Side-chain changes in a nanobody designed against a Nocardiaceae acyl-CoA thioesterase

Target, an acyl-CoA thioesterase from Nocardiaceae (possibly one domain of it): MTLSHRPTRAGSIVTETHVPAYLALELATTAFAEALPDLTGGMFEGEDVVIAHLEASFGRELLVGDVDVDVALRKIGRTSLEIEVTIEQTDHPAGPIRFRFVLVHVVNGRSATIPSELREVLEKLVN

Starting nanobody binder, numbered sequentially along the chain: QVQLVESGGGLVQAGGSLRLSCAVSGRTVGSLAMGWFRQAPGKEREFVATINGDGSRTLYADSVKGRFTISRDTAKNMVFLQMNSLKIEDTALYYCAVSKRVGLLGAGKPEEYVYWGQGTQVTVSS

Folding the sequences together gives this model.
Amino acid sequence: MTLSHRPTRAGSIVTETHVPAYLALELATTAFAEALPDLTGGMFEGEDVVIAHLEASFGRELLVGDVDVDVALRKIGRTSLEIEVTIEQTDHPAGPIRFRFVLVHVVNGRSATIPSELREVLEKLVN
Amino acid sequence: QVQLVESGGGLVQAGGSLRLSCAVSGRTVGSLAMGWFRQAPGKEREFVATINGDGSRTLYADSVKGRFTISRDTAKNMVFLQMNSLKIEDTALYYCAVSKRVGLLGAGKPEEYVYWGQGTQVTVSS
Repeated sequence: MTLSHRPTRAGSIVTETHVPAYLALELATTAFAEALPDLTGGMFEGEDVVIAHLEASFGRELLVGDVDVDVALRKIGRTSLEIEVTIEQTDHPAGPIRFRFVLVHVVNGRSATIPSELREVLEKLVN
Repeated sequence: QVQLVESGGGLVQAGGSLRLSCAVSGRTVGSLAMGWFRQAPGKEREFVATINGDGSRTLYADSVKGRFTISRDTAKNMVFLQMNSLKIEDTALYYCAVSKRVGLLGAGKPEEYVYWGQGTQVTVSS
């Protein structure tokens, strides 16, 4: 995956070498959305969850370039999943960028329990 | 439910080549990293190689770097290990495995893998 610039909605570019944090967040959300079916054995896709909480930690400034992306399941709650996305820049000694997402299972617009069949799959993948 | 089946093992002379294959069935795992481990009799399971979900990144144990190549076909849910310049010390039962993660963090640790195959025997003779 690559962090890169694109014009803002107003058509400006922030800098040539540094990437705004919102583009790193966009990459992180894309990464976990693509991984979610595989992490859940095909039982959940992006439409089955909503983001209820997000934390981000930046070790160093974000740079344009190739990145290594990791997605891992960290915790399972009654209705929620905690997923960590780590973005590391191999071409630069920048520290890792970590996003912690709390995703809530939703059915018909309301939070719902994690089904027991799915919980069994997820427990194999935690950590 | 998820099954991994290795194939391609066998007896080969030192200096020879083999290509291992691993087919994954039961569920899609296309975005998860996949790897190869090996275990010789009386030894602990040893990391060999891993490849991330889209195939863009690989990592190798020092003992096989330059001789082995991992690859994958995500559409077919398969991973491969091309083994060249085989040595007697490469003799082992080779396992493929699916990582808990998309990326390669912790790739050398067996505990980071959730699904394992039964293994295919590779025997290198002098």

All structures and outcomes described here were predicted by computation, and none was measured.

1. R27Y came out behind the parent sequence, at this stage the starting nanobody, in the prediction. In CDR1, tyrosine lay against target G41 just as arginine had. Elsewhere, binder T28 lost its hydrogen bond to target D38, and binder R101 lost contact with target A72. The aromatic ring thus gained no new partner, and these indirect losses may explain the setback.

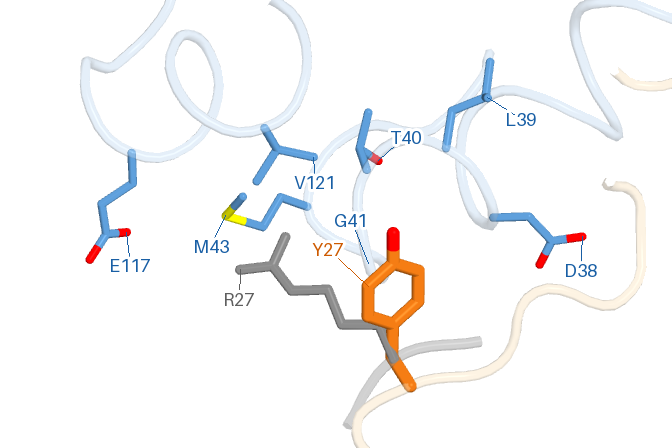
R27Y near target D38, L39 and G41, with the old side chain in gray, the new one in orange and target residues in blue. Throughout, dashed lines are the polar contacts of just the one model drawn; the text counts only contacts that most of the models share.

2. K100R+G103V came out far behind in the prediction, and the complex could not be modelled reliably. In the parent's CDR3, K100 had rested against target L125 and N127, while the backbone of G103 hydrogen-bonded to target D70. Arginine kept the charge but enlarged the tip, and valine restricted a backbone that may need glycine's freedom. Either change could have been responsible.

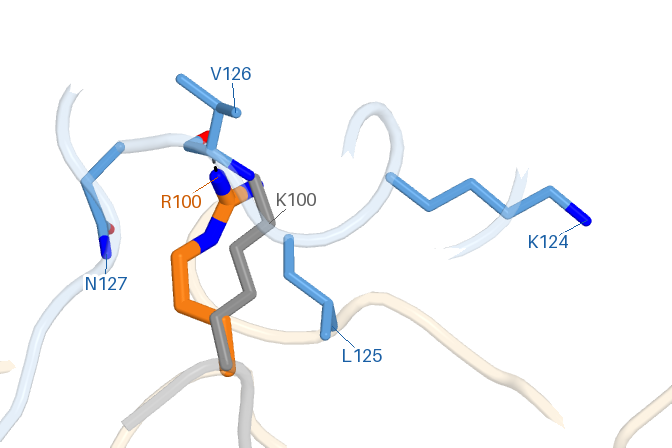
K100R beside target K124, L125, V126 and N127.

3. R57L+K100R also fell far behind, with no dependable predicted placement on the target. Binder R57, in CDR2, had lain against target D68 and formed a salt bridge with it, which leucine cannot do. That offered a plausible explanation, but K100R was shared with the previous candidate and remained under suspicion too.

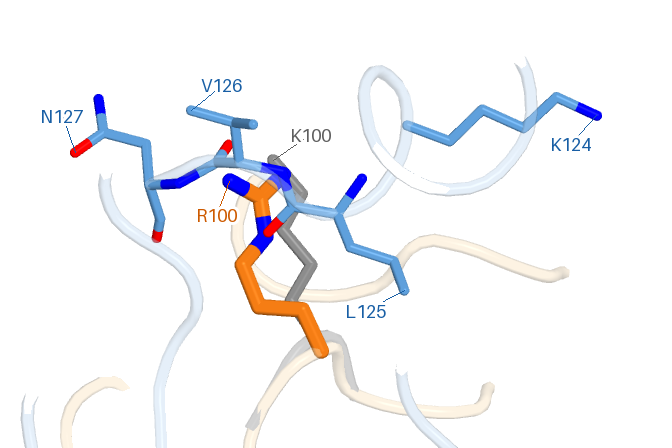
K100R laid onto the earlier design's pose, near target L125 and N127.

4. The prediction put T28P+V102F far behind the parent sequence and left its position on the target uncertain. Proline removed the hydroxyl of binder T28, a residue that had hydrogen-bonded to target D38. In CDR3, V102 had packed against target V71 and paired with it backbone to backbone. A phenylalanine ring might have been too bulky for so close an approach, although the two changes were not separated.

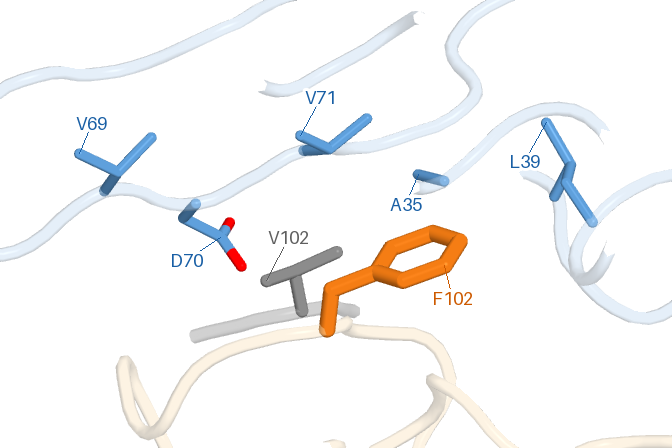
V102F among target A35, L39, V69, D70 and V71.

5. R57Y+Y115L came out far behind in the prediction, without a trustworthy model of the complex. Tyrosine at binder position 57 could offer a hydrogen bond but no positive charge to target D68. Y115, in CDR3, had only grazed target K124. Loss of the salt bridge was the more obvious suspect, though Y115 may have helped to support its own loop.

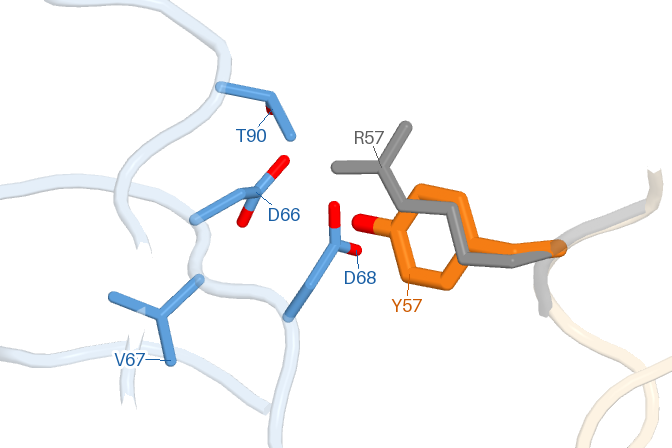
R57Y laid onto the earlier design's pose, near target D66, V67, D68 and T90.

6. With G103S+V114T, the nanobody ended far behind in the prediction and had no well-defined docking position. Serine added a side chain where the backbone of binder G103 had reached target D70. Threonine kept roughly the shape of binder V114 but brought a hydroxyl to its contact with target K124 and L125. A disturbed loop, a more polar contact, or both could account for the result.

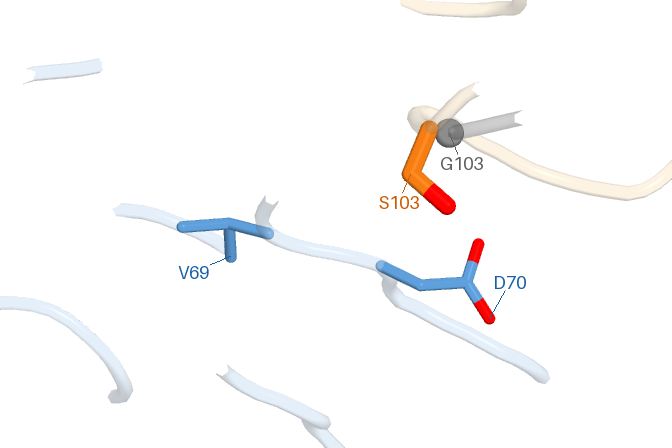
G103S next to target V69 and D70.

7. T28I+S31G came out far behind, and no reliable binding arrangement was predicted. Both changes removed hydroxyl groups from CDR1 residues that engaged target D38. Binder T28 had made a hydrogen bond to it, and binder S31 had pressed against it and bonded through both backbone and side chain. Neither isoleucine nor glycine has a side-chain donor for a carboxylate, so this polar cluster was probably weakened.

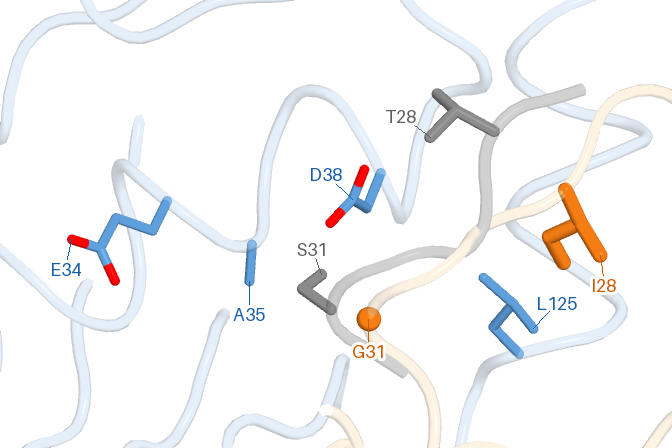
T28I+S31G with target E34, A35, D38 and L125.

8. V102F+L105R finished far behind the parent sequence in the prediction, its placement unresolved. In CDR3, L105 had lain across target D70 and T86, and arginine put a longer, charged side chain there. Phenylalanine again replaced the compact valine facing target V71. The recurrence of V102F hinted at crowding, but this pair could not establish that by itself.

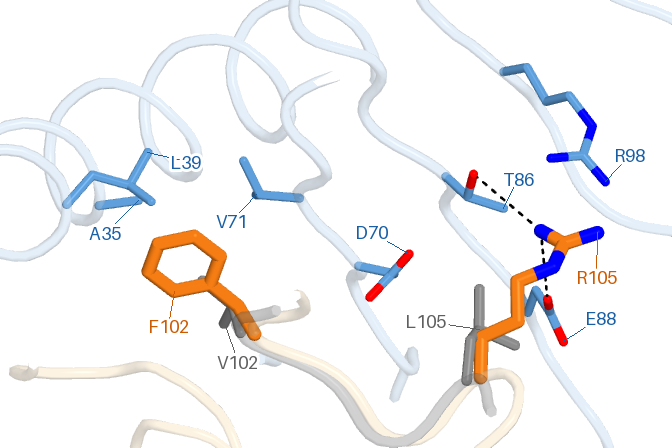
V102F+L105R with target L39, D70, V71, T86, E88 and R98.

9. L32A came out far behind in the prediction, and the nanobody could no longer be positioned with confidence. Binder L32, in CDR1, had made a leucine-to-leucine contact with target L39. Alanine was presumably too short to cover that hydrophobic surface. As the only change, it showed that the prediction depended heavily on this side chain, whether for the contact or for the shape of the loop.

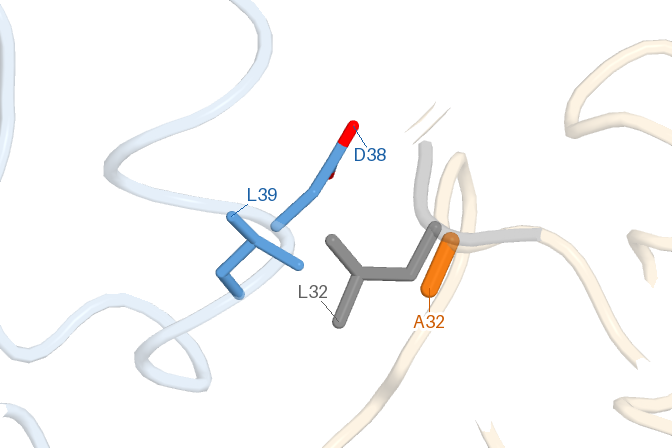
L32A beside target D38 and L39.

10. For V102I+G103D, the prediction was far behind that for the parent sequence and gave no credible complex. Isoleucine slightly enlarged the binder side chain facing target V71. Aspartate placed a negative charge on the binder residue whose backbone had bonded to target D70, itself acidic. Repulsion was a reasonable guess, as was the loss of glycine's flexibility, but a contribution from V102I could not be excluded.

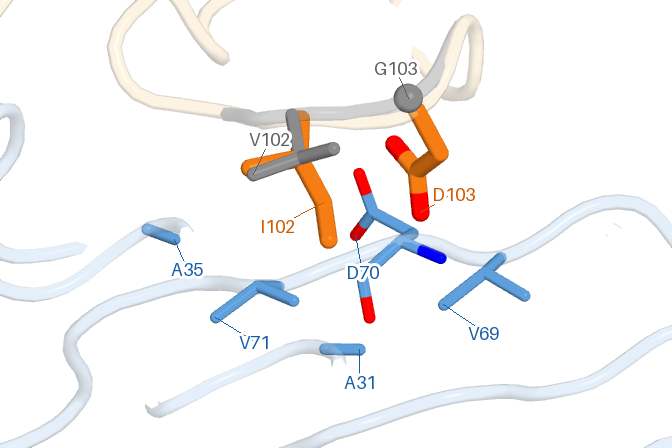
V102I+G103D laid onto the earlier design's pose, near target A35, V69, D70 and V71.

11. S31G alone came out behind in the prediction, again without a reliable placement. Glycine could in principle keep the backbone hydrogen bond to target D38, but not the serine's side-chain bond or packing, and it may have loosened CDR1. The setback was smaller than in candidate 7, suggesting that T28I had added to the cost there.

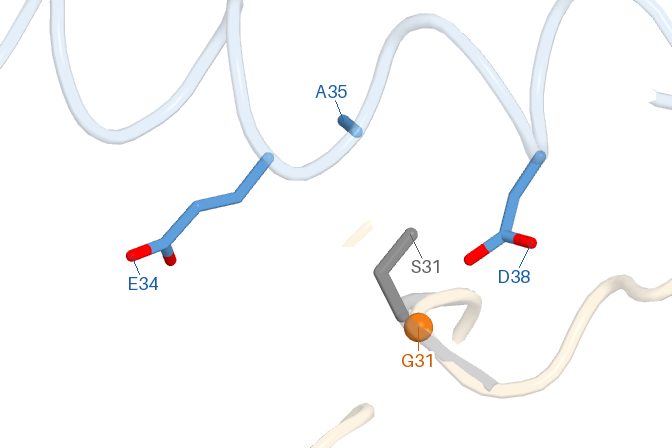
S31G laid onto the earlier design's pose, near target E34, A35 and D38.

12. R27N+S31N landed far behind in the prediction, with the binding geometry left in doubt. Asparagine shortened the binder side chain that had rested on target G41 and removed its charge. At position 31, asparagine could still donate a hydrogen bond, but its larger amide may have suited target D38 less well than the serine hydroxyl. The individual effects remained unknown.

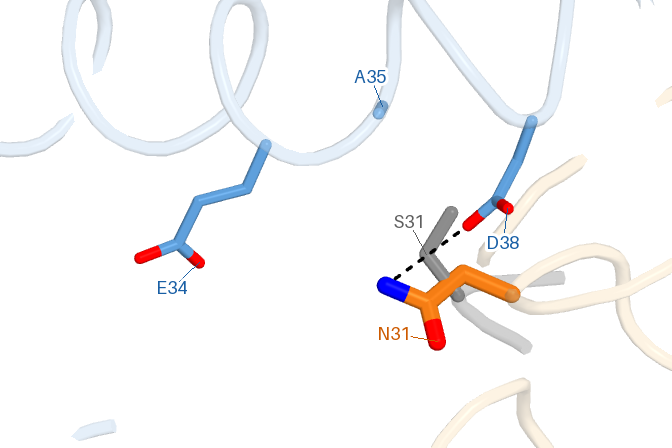
S31N facing target E34, A35 and D38.

13. L105R came out ahead in the prediction and was carried forward in the new parent sequence. Arginine kept the leucine's contact with target D70, gave up that with target T86 and formed a salt bridge with target E88. The new charge pair apparently outweighed the nearness of target R98, which is also positive. This result pointed to V102F as the likely liability in candidate 8.

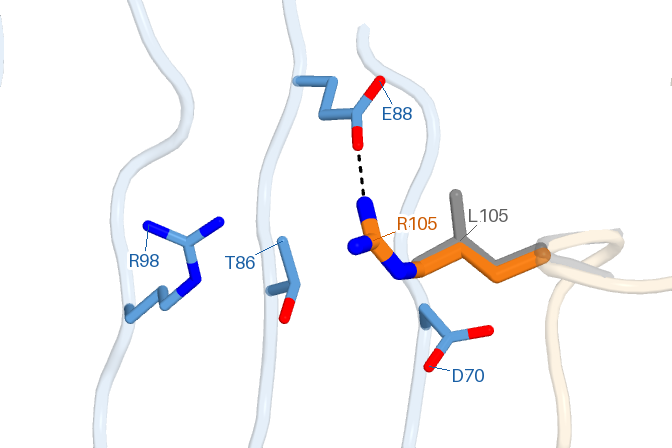
L105R among target D70, T86, E88 and R98.

14. S31N+V102P, made on the parent carrying L105R, came out far behind and yielded no secure predicted complex. Asparagine again displaced the binder serine that bonded to target D38. Proline lacks a backbone NH and constrains the chain, so it could have disrupted the backbone pairing of binder position 102 with target V71. Blame could not be assigned to one change.

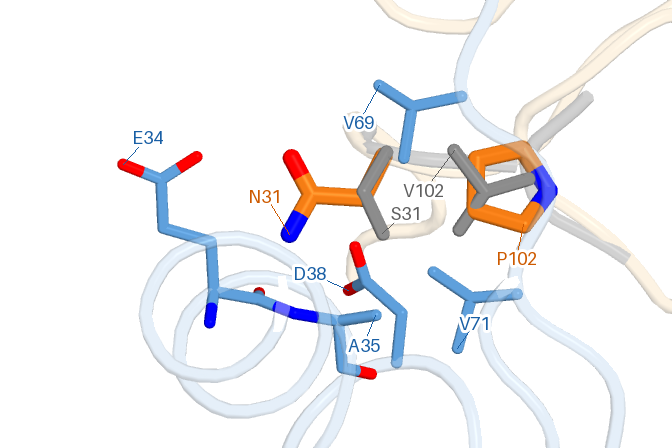
S31N+V102P laid onto the earlier design's pose, near target E34, A35, D38 and V71.

15. S31T+E112Q came out ahead in the prediction, and both changes joined L105R in the parent sequence. Binder T31 kept the backbone and side-chain hydrogen bonds to target D38 and, with its extra methyl group, also contacted target E34 and A35. In CDR3, E112 had only brushed target N127, whereas Q112 hydrogen-bonded to it. Binder K100 gained a backbone hydrogen bond to N127, and binder R101 came to rest against it. Removing a negative charge near the end of the modelled target chain may have helped, but neither change could be credited alone.

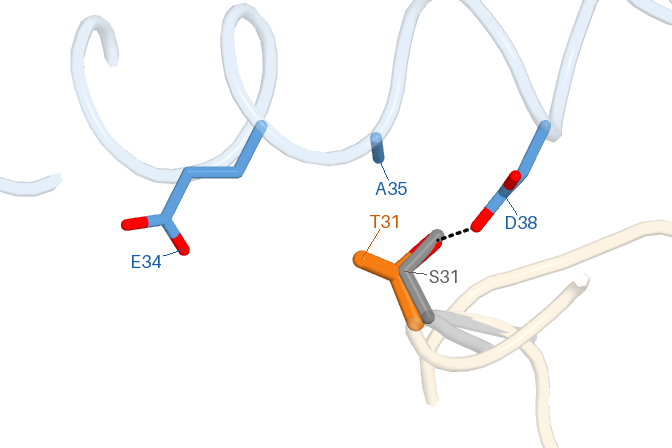
S31T beside target E34, A35 and D38.

16. D54L came out about level with the parent sequence in the prediction and was not kept. In CDR2, aspartate had made only marginal contact with target M1, and leucine settled against it. Although the two hydrophobic side chains were chemically compatible, the added contact brought no clear benefit, perhaps because it lay at an exposed chain end.

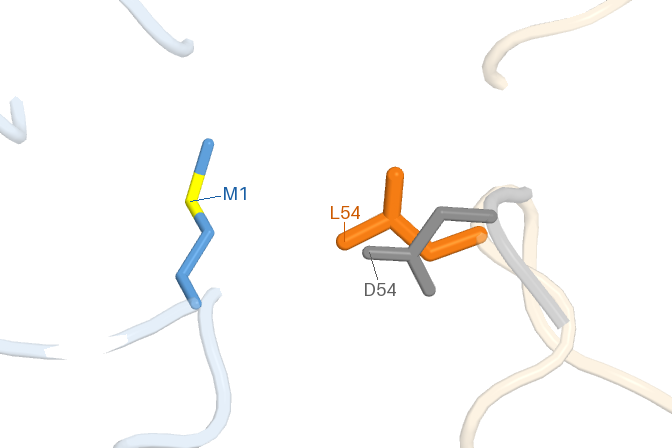
D54L next to target M1.

The best design overall was candidate 15, carrying S31T+L105R+E112Q. It came out far ahead of the starting nanobody in the prediction, with a confidently modelled interface.

Final sequence: QVQLVESGGGLVQAGGSLRLSCAVSGRTVGTLAMGWFRQAPGKEREFVATINGDGSRTLYADSVKGRFTISRDTAKNMVFLQMNSLKIEDTALYYCAVSKRVGLRGAGKPEQYVYWGQGTQVTVSS

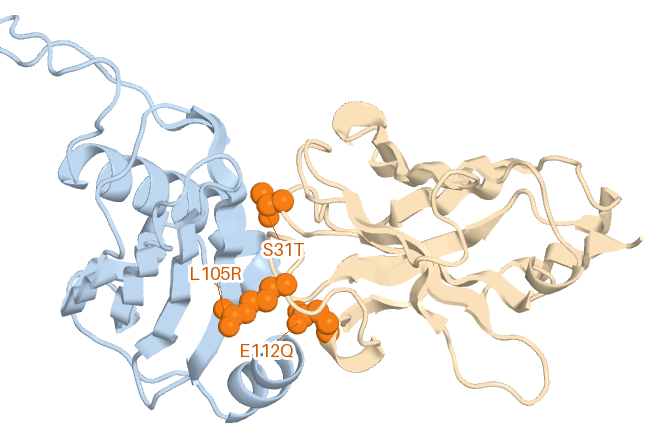
The whole final complex, with the target in pale blue, the binder in pale orange and side chains that differ from the start as orange spheres.

On the target's helical surface, the predictions favored a small hydroxyl-bearing residue at binder position 31 and leucine at 32. T31 and the G30 backbone bonded to target D38, L32 covered target L39, and binder R27 rested on target G41. Along the target's strands, the favored design offered positive charges to acidic residues, pairing binder R57 with target D68 and binder R101 with target D70, while compact V102 paired its backbone with target V71. Arginine was also preferred to leucine at binder position 105, although its salt bridge to target E88 did not appear among the final design's contacts. At the target's C-terminal end, binder V114 supplied hydrophobic contact with K124 and L125, binder K100 hydrogen-bonded to V126 and N127, and neutral Q112 bonded to N127.

The predictions argued most directly against trimming binder positions 31 and 32 to glycine and alanine, respectively, and against tyrosine at 27. They also disfavored every candidate that altered T28, R57, K100, V102, G103, V114 or Y115, or put asparagine at 31, though these changes were examined only in pairs. Overall, they favored keeping the close backbone contacts and hydrophobic packing intact while adding compatible polar contacts around them.